Researcher: The target is an HU domain-containing protein from Prevotellaceae: MAKVFYLLKQNKVKNSKVNGKWFAHQKTIETLNTRKLANHISEHGSIYTPDVVFGVLEKFRSCLLEMLLNSKRVKIDGLGIFFTTLENTEGGAESKDKFLPQKNLKGLHIRFLPDSSTETDISSREFIKKAEFVNAETFAGTMDDENPSSGSGSGSQSGSGNTGGNTGGGNTGGGGSHEPIGD

The starting minibinder is: SSDLPGAEEVDSFPSDDENFEIEKQYFKDELEILFFDNGYIAVYRGNGMPKLYYAEEPDKEEVIRHFQ

This is the structural model for those sequences.
Amino acid sequence: MAKVFYLLKQNKVKNSKVNGKWFAHQKTIETLNTRKLANHISEHGSIYTPDVVFGVLEKFRSCLLEMLLNSKRVKIDGLGIFFTTLENTEGGAESKDKFLPQKNLKGLHIRFLPDSSTETDISSREFIKKAEFVNAETFAGTMDDENPSSGSGSGSQSGSGNTGGNTGGGNTGGGGSHEPIGD
Amino acid sequence: SSDLPGAEEVDSFPSDDENFEIEKQYFKDELEILFFDNGYIAVYRGNGMPKLYYAEEPDKEEVIRHFQ
């Protein structure tokens, strides 16, 4: 069964309205690179070898970026829409004739809009319903009985939560500033 | 309810509206607000997932002030 691990961290920011309160932070047990993801996909009874899947994933990444750089959007059914936005310099150009991309454009941002389909809704409020949340500290104790292998981190944290969590920063509501999967 | 008066926070962007047009954009620092032609509003802070809202006829300047 899929498990979303968390660790509890206490807010220690002085003068915070939530000083002393406890917040969940994601506990990521692994970051899969493209190769590991390809191996996993291949193991699901696929007729495609890991090397074939890896090649497709790499081409997907490169062609996705190419399409975005060709004024196209890419919709992946069940995930959402990749698109770009332009960031102008503050103030803009004085006139149409004075606009120069190399002067007036500050950024080209890759953005994502999560797609809601009846089969694979990845909106934040529907996605949370698919998760089983598990405190990483208590789960490691349970797993040690079944599999003594080196699933790291959770079994050695016997406290009631993290002490001295993130350096100086408050951990408010958002589950930290890290990417959703990476920690 | 919603943290944005006059708009309802929603979970996702409509699946069938992939050919949307952006009617208005506000971009400053890490904050980007997009107003779509279908009444949806996306609020980005950095490179993460947006907060999404729907308003039939949003007061775009008031929305921008709200998130600044």

Where do they meet?

Modeller: On target strands bearing I81, F83, T85 and R111 to P114, and neighbouring stretches around R73 and S116 to R125. The binder supplies a long loop and the face of a sheet. Every structure and binding effect here is a computed prediction, not a measurement.

Researcher: Binder Y44 lies against target R111 and hydrogen-bonds to the F112 backbone. What does Y44Q do to the bound state?

Modeller: It is predicted to be greatly destabilised, with no reliable pose. Glutamine can hydrogen-bond, but probably cannot match the ring's reach and flat surface.

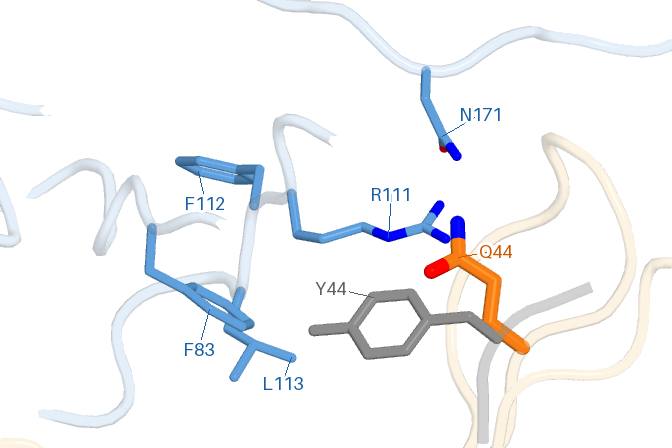
Y44Q near target R111 and F112, with the old side chain gray, the new orange and target residues blue. These views use one predicted model apiece and draw its polar contacts as dashes; the text counts only contacts that most of the models share.

Researcher: Binder E32 hydrogen-bonds to target T85, packs against T85 and R111, and forms a salt bridge with R111. Should E32R keep, gain or lose binding?

Modeller: It is expected to lose binding, and its placement is uncertain. Reversing the charge presumably turns attraction to R111 into repulsion.

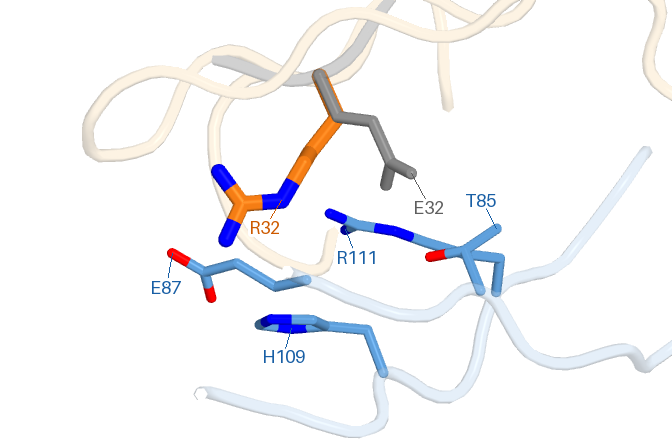
E32R laid onto the earlier pose, near target T85 and R111.

Researcher: Binder F13 touches target I81 and L113 and pairs backbones with P114, which binder L52 also touches. Is F13I/E32D/L52Y a better binder than the baseline?

Modeller: No, it is predicted to be far poorer, with no dependable pose. Aspartate may fall short of R111, or the reshaped hydrophobic residues may fit badly; these effects cannot be separated.

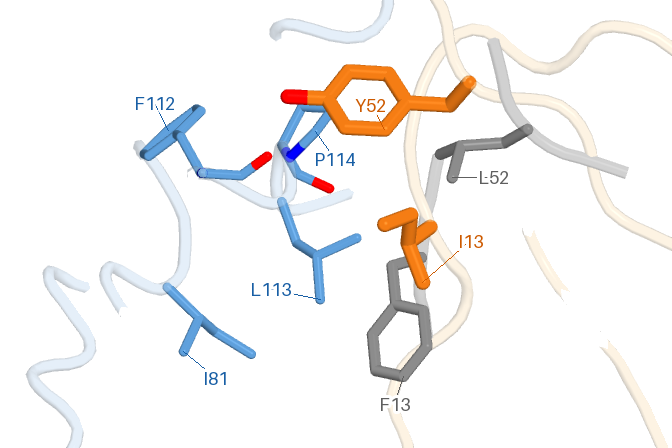
F13I and L52Y laid onto the earlier pose, near target I81, L113 and P114.

Researcher: Y44N changes the binder tyrosine beside target R111 and F112. Gain, loss or neutral?

Modeller: A large predicted loss, without a trustworthy pose. Asparagine is shorter even than glutamine, so it probably cannot span the gap either.

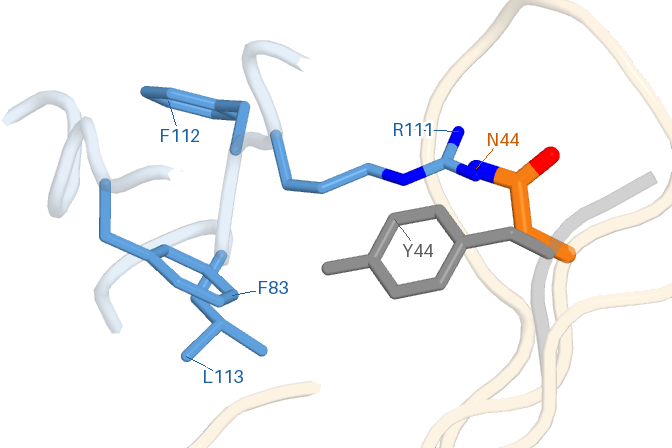
Y44N laid onto the earlier pose, near target R111 and F112.

Researcher: How is binding affected by F13W, at the binder loop position touching target I81, L113 and P114?

Modeller: Positively, in the prediction, and it becomes the baseline. W13 gives up I81, keeps L113 and P114, and adds backbone hydrogen bonds with target S116. The larger ring may seat the loop better for backbone pairing.

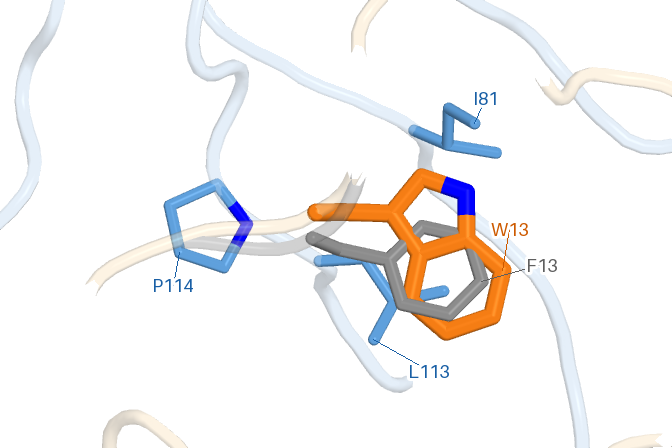
F13W near target I81, L113 and P114.

Researcher: W13F/K24Y/E30D changes that tryptophan and two binder residues with no lasting target contact. What happens to the bound state?

Modeller: The model has it destabilised. F13 keeps only its L113 contact, and binder S15 loses a hydrogen bond to target D115. That fits tryptophan steadying the loop, although the other mutations may contribute.

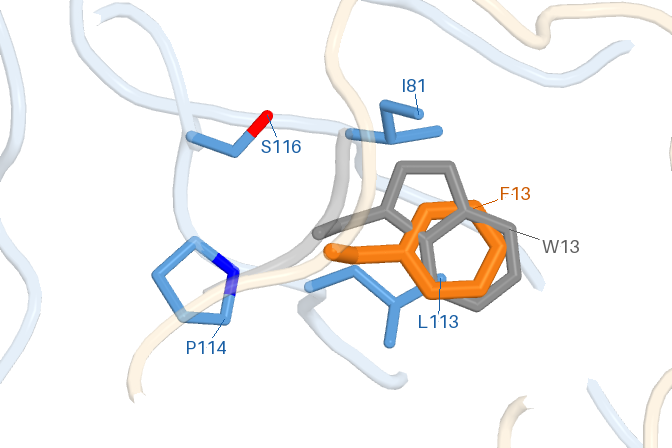
W13F near target L113, P114 and S116.

Researcher: Binder S12 rests against target S116. Does S12L keep, gain or lose binding?

Modeller: It is expected to lose a great deal, and no convincing pose emerges. Leucine may be too bulky for the loop as it sits, but no contacts confirm that.

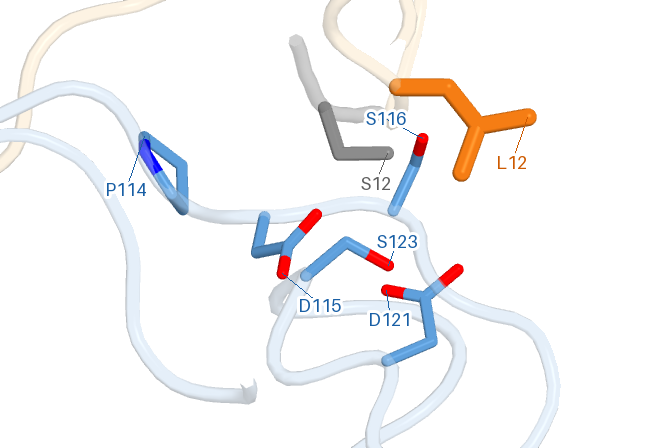
S12L laid onto the earlier pose, near target D115, S116 and S123.

Researcher: Binder D11 touches target S123 and forms a salt bridge with R125, S12 touches S116, and D16 has no stable contact. Does D11E/S12L/D16E bind better than the baseline?

Modeller: Yes, it is predicted to bind far better, and becomes the new baseline. E11 still touches S123 but trades R125 for packing and hydrogen bonds with S124. L12 nestles against target P114, D115, I122 and S123, binder F20 picks up contact with target F83, and E16 stays free. Since S12L alone fares badly, leucine apparently needs one or both glutamates. Perhaps the longer E11 lets the loop shift, though no design isolates it.

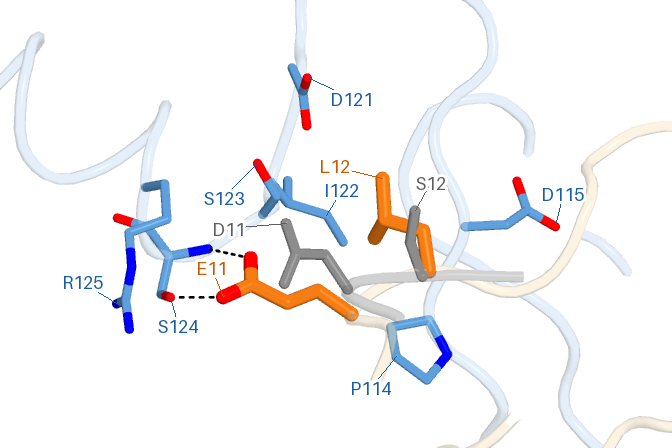
S12L and D11E near target P114, I122, S123, S124 and R125.

Researcher: Binder M49 lies against target F112 and P114. Is M49Y a gain, a loss or neutral?

Modeller: A predicted loss. Y49 touches the same two residues, so the contacts do not explain it.

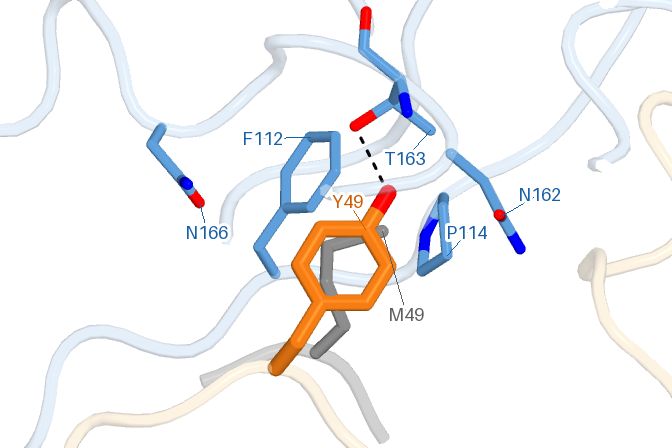
M49Y near target F112 and P114.

Researcher: How does E32Y affect binding, given that binder E32 holds target T85 and R111?

Modeller: Very negatively in the model, which finds no secure pose. Tyrosine, like arginine, cannot form the salt bridge to R111, which may be the shared cause.

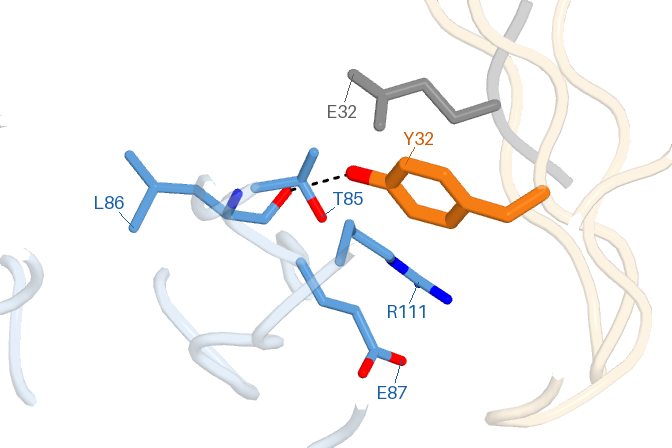
E32Y near target T85 and R111.

Researcher: L12V/E18S/E32R alters the binder leucine by target P114 and I122, the glutamate touching R73 and K75, and the partner of R111. How does the bound state respond?

Modeller: It is computed to be strongly destabilised, with no settled pose. E32R is already unfavourable alone, and the two smaller side chains may also give up packing, but their shares are unknown.

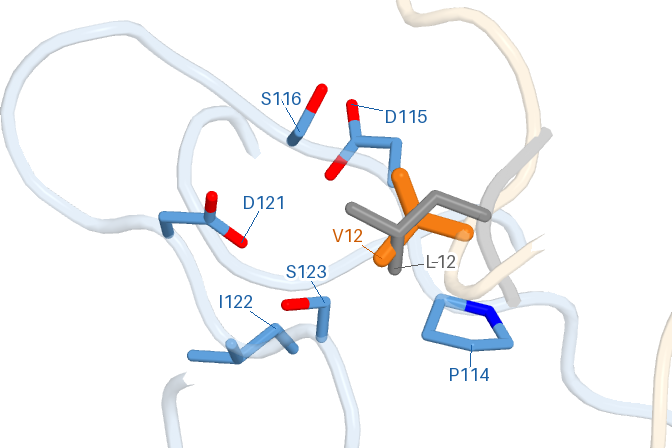
L12V near target P114, D115, I122 and S123.

Researcher: Would Y44V keep, gain or lose binding, with valine replacing the binder ring against target R111 and F112?

Modeller: A heavy loss is expected, again without a credible pose. Valine suits strands, but offers neither an aromatic face nor a hydroxyl for the F112 backbone.

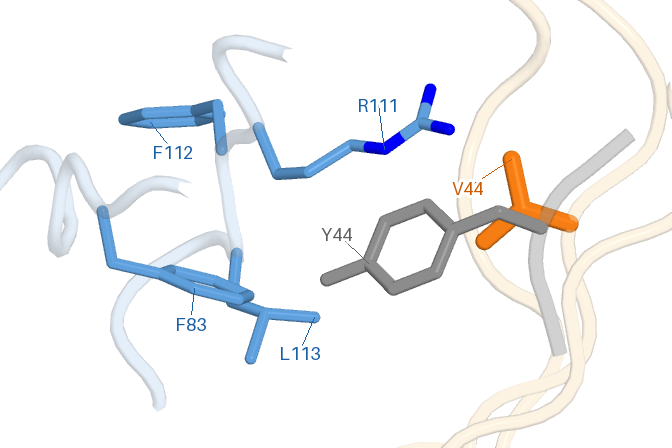
Y44V near target R111 and F112.

Researcher: Binder L12 sits by target P114 and I122, F20 touches R73, I81, F83 and L113, and Q25 hydrogen-bonds to the L86 backbone. Does L12I/F20L/Q25R improve on the baseline?

Modeller: No, predicted binding is much poorer and the pose is unresolved. Leucine may underfill the broad patch beneath F20, though either other mutation could be responsible.

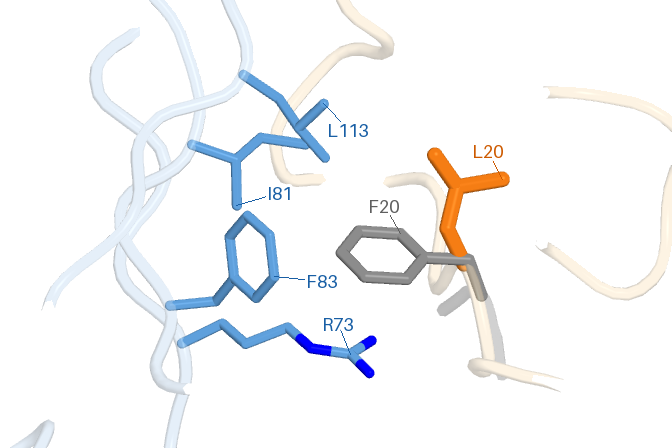
F20L laid onto the earlier pose, near target R73, I81, F83 and L113.

Researcher: L12E replaces the binder leucine touching target P114, D115, I122 and S123. Gain, loss or neutral?

Modeller: A large computed loss. E12 leaves those partners, touches S116 and comes close to the like-charged target D121. Binder E11 also loses its packing on S123 and S124 and its hydrogen bond to the S124 backbone. Repulsion and lost hydrophobic contact probably dislodge this part of the loop.

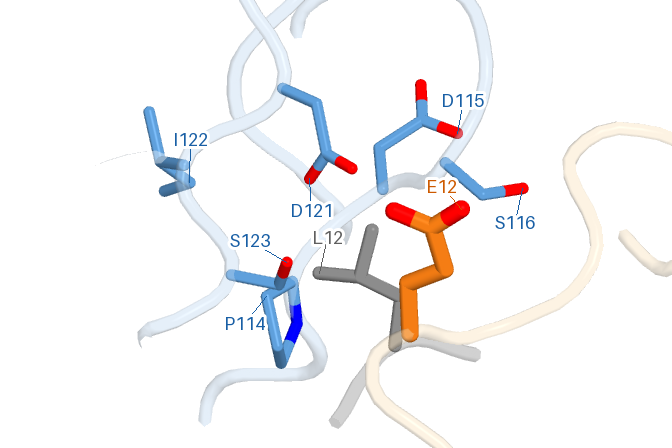
L12E near target S116, D121, I122 and S123.

Researcher: L12S/F20Y/Y44W changes the binder residues against target I122, F83 and R111 respectively. How is binding affected?

Modeller: It is predicted to suffer severely, with no clear pose. Serine may leave a gap while the larger aromatics crowd their sites, but no single mutation can be blamed.

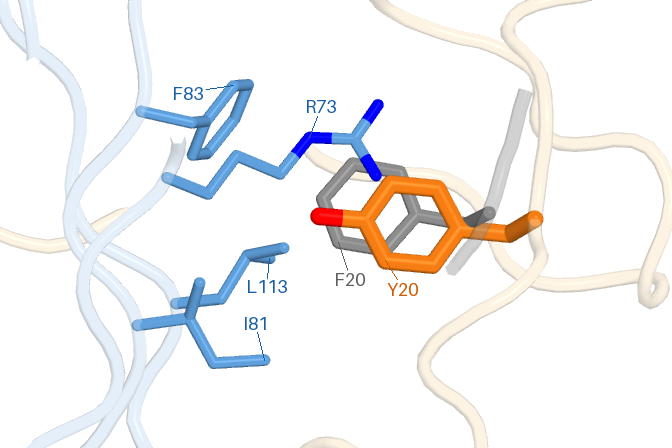
F20Y laid onto the earlier pose, near target R73, I81, F83 and L113.

Researcher: Which design is best overall?

Modeller: D11E/S12L/F13W/D16E, which has a confidently modelled interface and is predicted to bind far better than the start: SSDLPGAEEVELWPSEDENFEIEKQYFKDELEILFFDNGYIAVYRGNGMPKLYYAEEPDKEEVIRHFQ

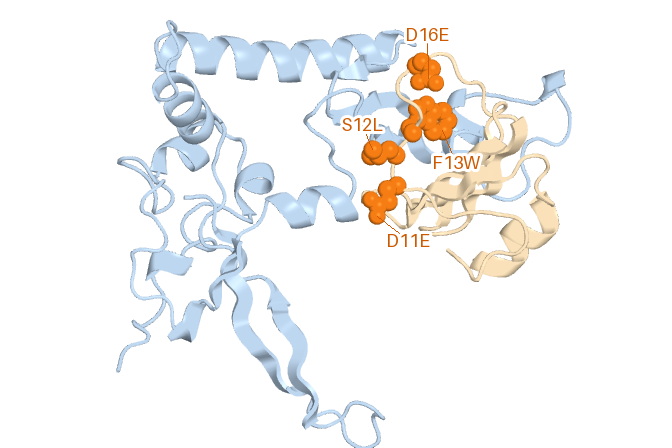
The final complex, target pale blue and binder pale orange, with side chains that differ from the start as orange spheres.

Researcher: What does this target want from a binder?

Modeller: In the binder's loop, the predictions favor tryptophan at 13 against target L113, and leucine at 12 against P114 and I122, provided it comes with the E11/E16 pair, of which E11 reaches S124. On the sheet, they favor tyrosine at 44 for target R111 and the F112 backbone, and glutamate at 32 for T85 and R111. Methionine is preferred to tyrosine at 49. Binder F20 covers target I81, F83 and L113, though it is never varied alone. The predictions argue against smaller, non-aromatic residues at 44, removing the negative charge at 32, and placing an acid at 12 beside target D121.